The target was an FHA domain-containing protein from Chloroflexota.

Target sequence: MKSKGKLAIHINNFGGATFVVTAPDVEGRIIGRSGNQDGFMPDIDLNDYGAREAGVSRRHAVLVNYGGDVHIIDLDSVNGTFINGERLMPNQPYRFDQGDQISIGNLVLQIEPLAEK

Starting nanobody, numbered sequentially along its chain: QVQLQESGGGLVQPGGSLRLSCSASGSFFVFLRMGWYRQALGKQRELVANINSAGTIAYIDSVKGRFTISRDNAKNMVYLQMNSLKPEDTAVYFCNAKVRSRRDPNVFPEYWGQGTQVTVSS

Every structure and binding outcome here was computed from a modelled interface, not measured.

## Variant 1: T56->R

We begin in the binder's CDR2 loop, where T56 rested against target V21. With T56->R, predicted affinity fell sharply, and the model could no longer place the binder reliably. A long, charged arginine probably did not fit where a compact threonine had met a hydrophobic strand residue.

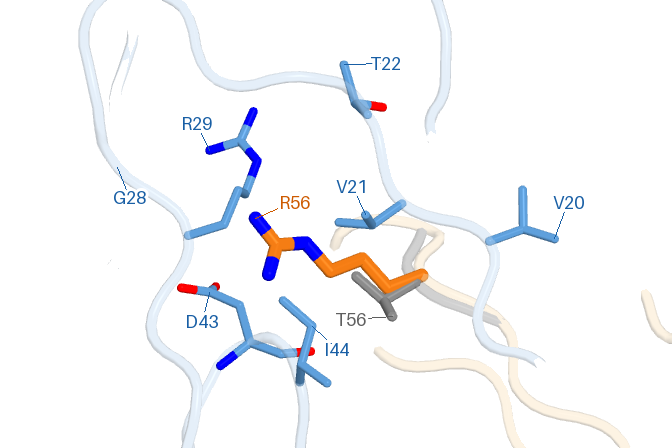
Binder T56->R, overlaid on the earlier pose, with the old side chain gray, the new one orange and target residues, including V20, V21 and R29, blue. Dashes in these pictures mark polar contacts in a single prediction; some don't hold up in repeat predictions, and the text doesn't count them.

## Variant 2: G55->V

Next door, G55->V added a branched side chain to a binder residue that only grazed target V20. This variant was predicted to bind worse, and no dependable pose emerged. Glycine allows backbone angles that valine resists, so the substitution may have strained the loop.

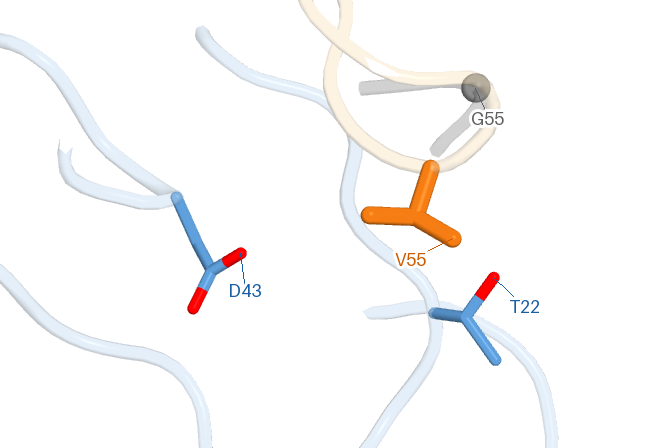
Binder G55->V beside target T22 and D43.

## Variant 3: L32->T

In CDR1, binder L32 lay against target M41, and L32->T made it shorter and more polar. The predicted effect was strongly negative, leaving the binding mode uncertain. Methionine offers a greasy surface, which leucine likely covered much better than threonine could.

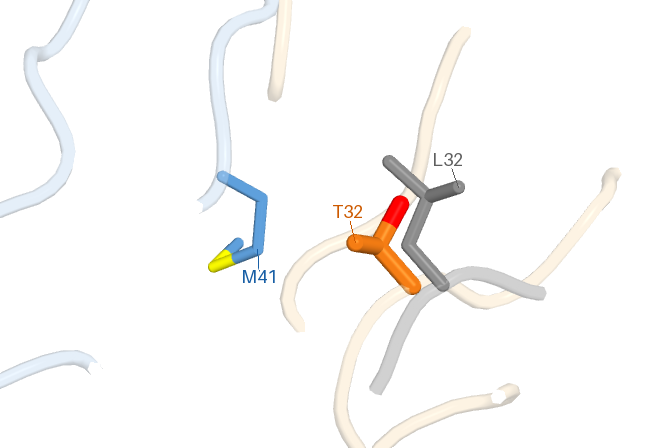
Binder L32->T with target M41.

## Variant 4: Y59->D

Y59->D put an acid in place of a CDR2 aromatic whose backbone hydrogen-bonded to the backbone of target T18. By the model, the variant was far less likely to bind, and it had no convincing pose. Aspartate is a poor strand former, so it may have undermined the backbone pairing.

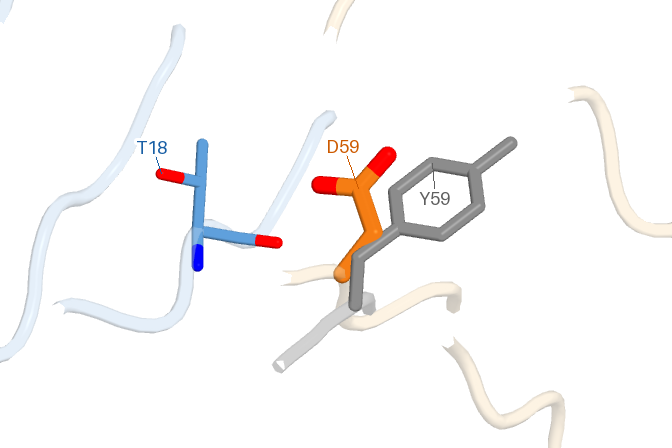
Binder Y59->D next to target T18.

## Variant 5: F108->Y

Over in CDR3, binder F108 leaned on target loop residues D38 and G39. Adding a hydroxyl through F108->Y left predicted affinity about the same. Tyrosine touched the same residues, suggesting that the hydroxyl found nothing useful to do. The starting design remained the current lead.

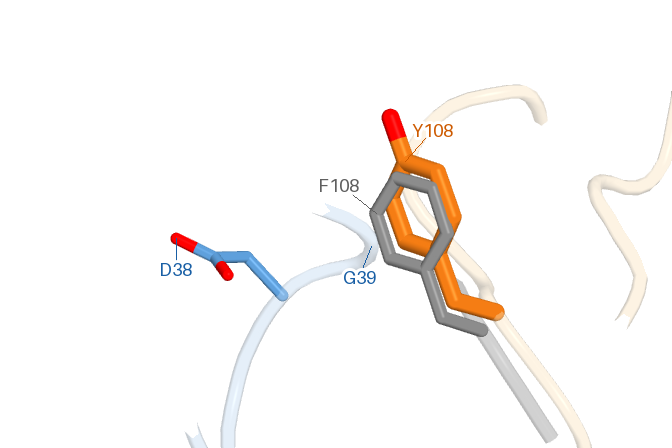
Binder F108->Y with target D38 and G39.

## Variant 6: K98->Q

Binder K98, also in CDR3, hydrogen-bonded to the backbone of target G35 and lay along target M41. After K98->Q, predicted affinity dropped steeply, and the complex could not be modelled with confidence. The shorter, neutral glutamine probably could not match lysine's combination of a hydrocarbon stem and a charged tip.

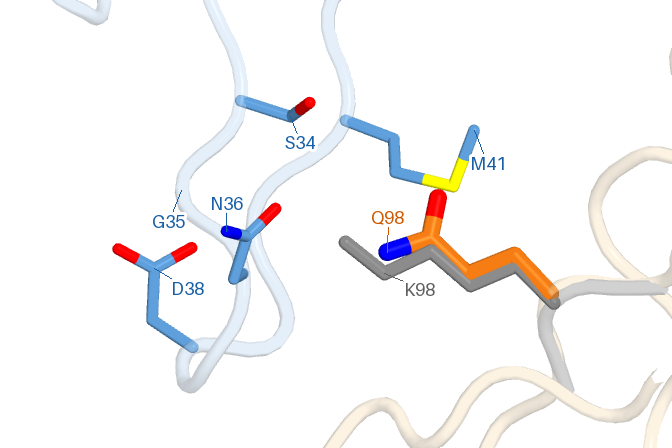
Binder K98->Q, overlaid on the earlier pose, near target S34, G35, D38 and M41.

## Variant 7: R33->G

R33->G removed a CDR1 side chain that touched target M41 and formed a salt bridge with target D45. The predicted effect was negative, with no trustworthy pose to inspect. Glycine can supply neither packing nor charge, which was the likely cost.

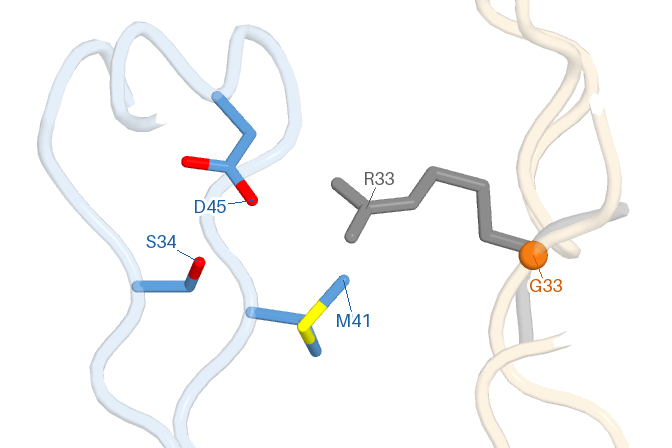
Binder R33->G with target S34, M41 and D45.

## Variant 8: I57->E

Back in CDR2, binder I57 shared a backbone hydrogen bond with target V20. I57->E exchanged its hydrophobic side chain for an acidic one. Predicted affinity rose, and this variant became the current lead.

E57 kept the backbone bond and now also packed against V20, while binder D61 lost its packing on target A17 and its hydrogen bond to target T18. The new packing may have helped, as may attraction to the nearby target K6, although no salt bridge was seen.

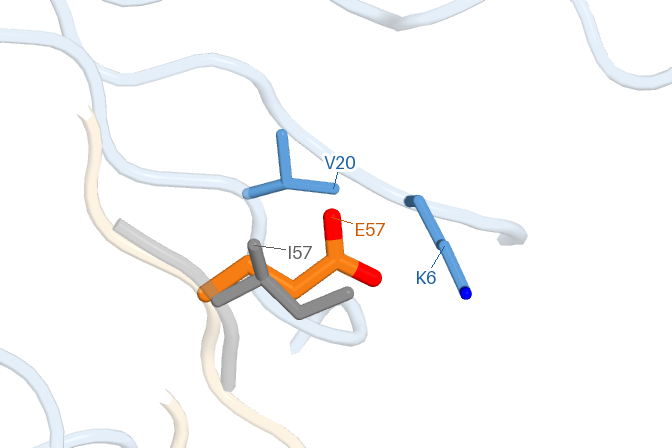
Binder I57->E beside target K6 and V20.

## Variant 9: Y59->R

With E57 carried forward, Y59->R placed a positive charge on the binder residue that paired with the backbone of target T18. The variant was predicted to bind worse than the current lead.

The pairing survived, but binder E57 and K64 no longer packed against target V20 and T18, respectively. Gains elsewhere did not compensate: binder Y37 hydrogen-bonded to target D48, and binder D61 gained a backbone bond to target G16 and packing on A17. Tyrosine may have helped seat its neighbours along the target strand.

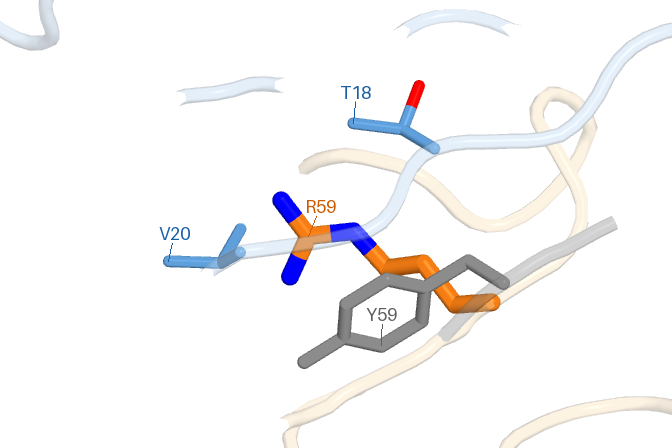
Binder Y59->R with target T18 and V20.

## Variant 10: K98->Y

K98->Y put an aromatic ring where the binder's lysine had reached target M41 and the backbone of G35. By the model, binding became much less likely, and no reliable arrangement was found. Since glutamine had also fared badly, the site seemed to need a slender, positive side chain, perhaps because the acidic target D38 lay close by.

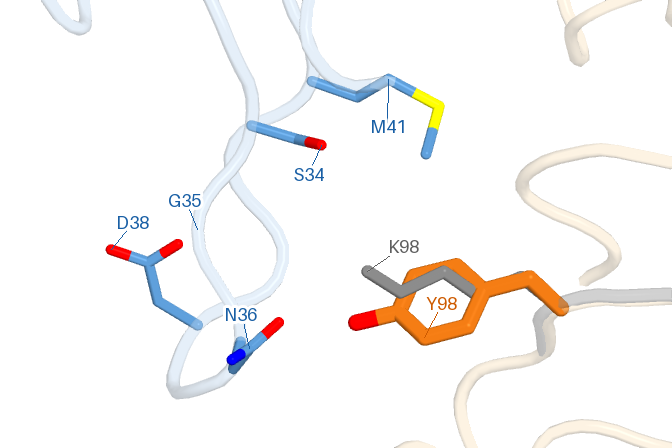
Binder K98->Y, overlaid on the earlier pose, among target S34, G35, D38 and M41.

## Variant 11: A58->D

The methyl group of binder A58, in CDR2, sat against target F19. A58->D sent predicted affinity far down and left the pose unresolved. Burying a carboxylate against a phenyl ring is costly, and the nearby target D45 may have added repulsion.

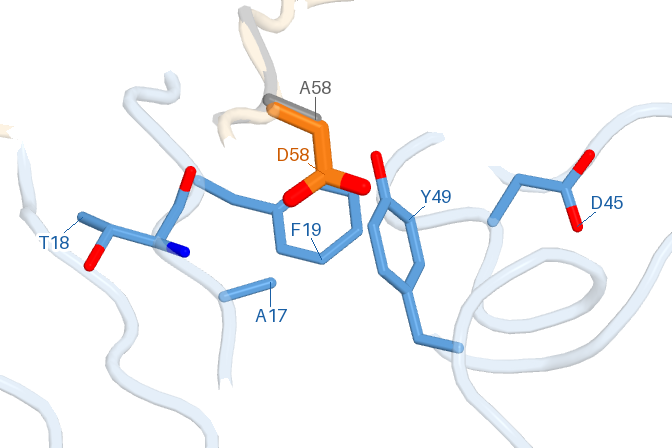
Binder A58->D, overlaid on the earlier pose, near target F19, D45 and Y49.

## Variant 12: Y59->D

Y59->D came up again, now alongside E57, at the binder's backbone link to target T18. Once more the predicted effect was strongly negative, without a credible pose. Both charged replacements had fallen short of tyrosine, and arginine's milder penalty was consistent with its greater ease in a strand.

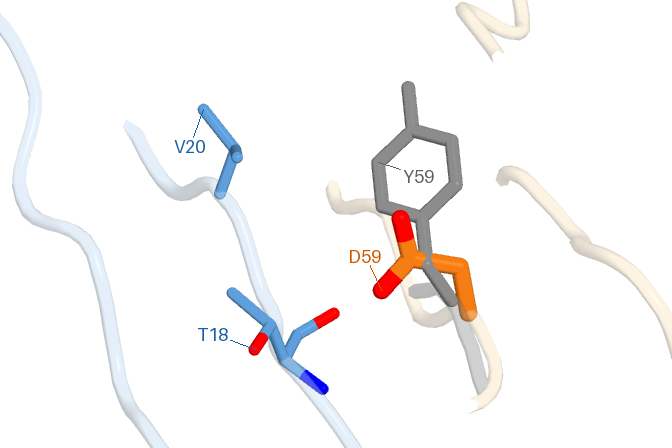
Binder Y59->D, overlaid on the earlier pose, beside target T18 and V20.

## Variant 13: N106->S

N106->S shortened a CDR3 residue that only brushed target Q37. Predicted affinity held about steady, and the substitution was not kept. Serine stayed just as marginal, while binder N52 gained a hydrogen bond to the backbone of target D43. The side chain at 106 apparently contributed little.

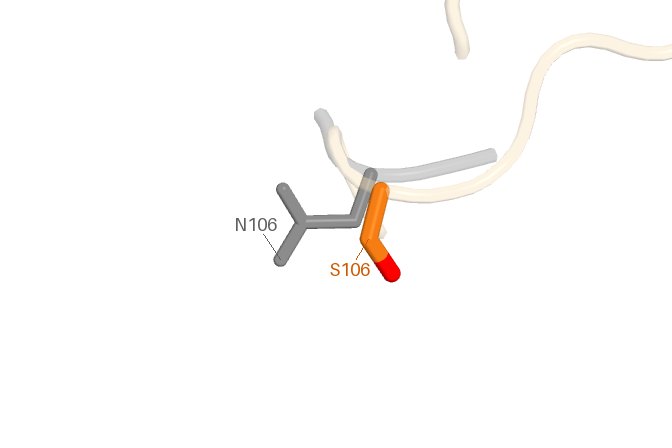
Binder N106->S, with no target residue close enough to be drawn.

## Variant 14: N52->D

In the current lead, CDR2 residue N52 made only glancing contact with target P42 and D43. N52->D gave it a negative charge. By the model, the variant was about as likely to bind, so the lead stood. D52 still skimmed D43, perhaps too loosely for the like charges to matter.

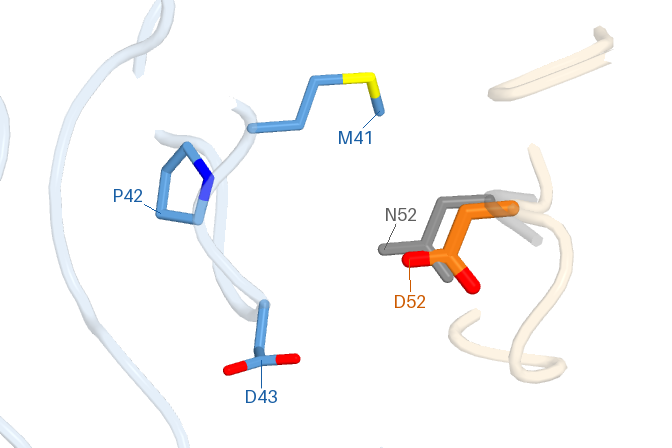
Binder N52->D near target M41, P42 and D43.

## Variant 15: F108->L

F108->L replaced the CDR3 ring lying on target D38 and G39 with a smaller aliphatic group. This variant was predicted to bind better and became the current lead, carrying both E57 and L108.

L108 packed only against G39, but hydrogen bonds appeared elsewhere. Binder R100 reached the backbone of target G39, binder N106 paired backbones with target D38, and binder N52 reached the backbone of target D43. Removing the ring, which tyrosine had retained, plausibly let CDR3 settle closer to the target loop.

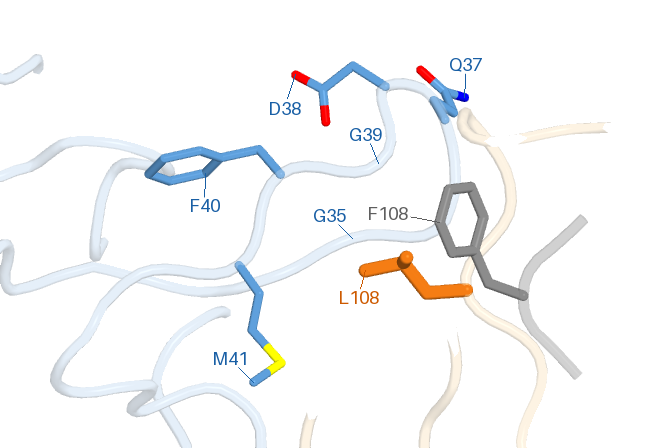
Binder F108->L with target G35 and Q37 through M41.

## Variant 16: R33->I

By now, binder R33 formed salt bridges with target D45 and D48 while still touching M41. With R33->I, predicted affinity fell a long way, and the model found no secure placement. Isoleucine offered hydrophobic bulk but, like glycine, no charge, which suggested that pairing with the target's acids was central to arginine's role.

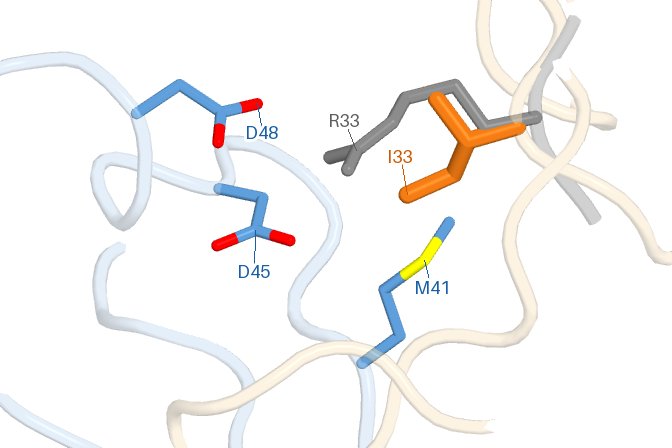
Binder R33->I, overlaid on the earlier pose, with target M41, D45 and D48.

## Variant 17: R100->K

R100->K kept the positive charge on the CDR3 residue that hydrogen-bonded to the backbone of target G39. The predicted effect was roughly neutral, and arginine stayed. Lysine scarcely reached G39, and binder N106 stopped packing against target D38. The R100 hydrogen bond was therefore probably not the main source of the gain from L108.

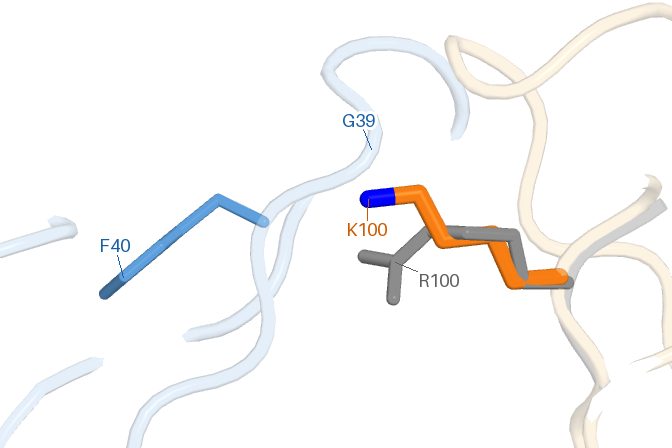
Binder R100->K beside target G39 and F40.

## Variant 18: E57->V

Binder E57 both paired backbones with target V20 and packed against it. E57->V put a branched hydrophobic residue back at this position, and predicted affinity fell, leaving the current lead in place.

Valine kept those contacts, and binder Y37 and D61 even gained hydrogen bonds to target D48 and T18, respectively, so the contacts did not explain the drop. Glutamate's advantage over both isoleucine and valine hinted that charge, perhaps felt by target K6, mattered more than packing.

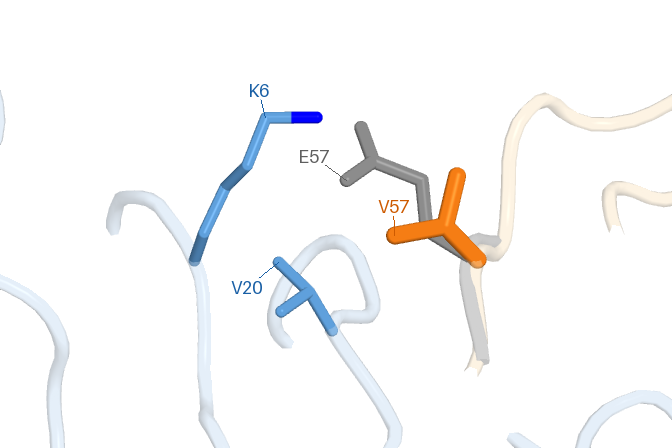
Binder E57->V with target K6 and V20.

## What the predictions favored

The best design overall carried I57->E and F108->L. It was predicted to bind far better than the start, although confidence in its modelled interface was only moderate.

Final sequence: QVQLQESGGGLVQPGGSLRLSCSASGSFFVFLRMGWYRQALGKQRELVANINSAGTEAYIDSVKGRFTISRDNAKNMVYLQMNSLKPEDTAVYFCNAKVRSRRDPNVLPEYWGQGTQVTVSS

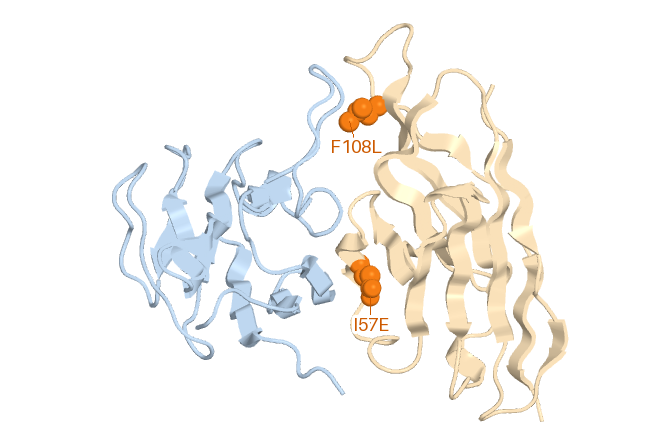
The whole final complex, with the target pale blue, the binder pale orange and the changed side chains, E57 and L108, as orange spheres.

So what did this target want? First, the predictions favored a CDR2 that ran along the target strand from T18 to V21, held by backbone hydrogen bonds from binder positions 57 and 59. Of the residues tried, they preferred glycine at 55, compact threonine at 56, glutamate at 57, small nonpolar alanine at 58 and tyrosine at 59.

Second, they favored surrounding target M41 with binder L32, R33 and K98. Leucine supplied hydrophobic cover, arginine paired with target D45 and D48, and lysine hydrogen-bonded into the target loop, at S34 in the final model. Third, they preferred leucine to an aromatic ring at binder 108, beside target G39. Binder positions 52, 100 and 106 tolerated the modest substitutions tried, without predicted benefit.

By these predictions, the things to avoid in the binder were added bulk at 55, arginine at 56, a branched hydrophobic residue at 57, an acid at 58, either charge at 59, a small polar residue at 32, and any loss of the long, positive side chains at 33 and 98.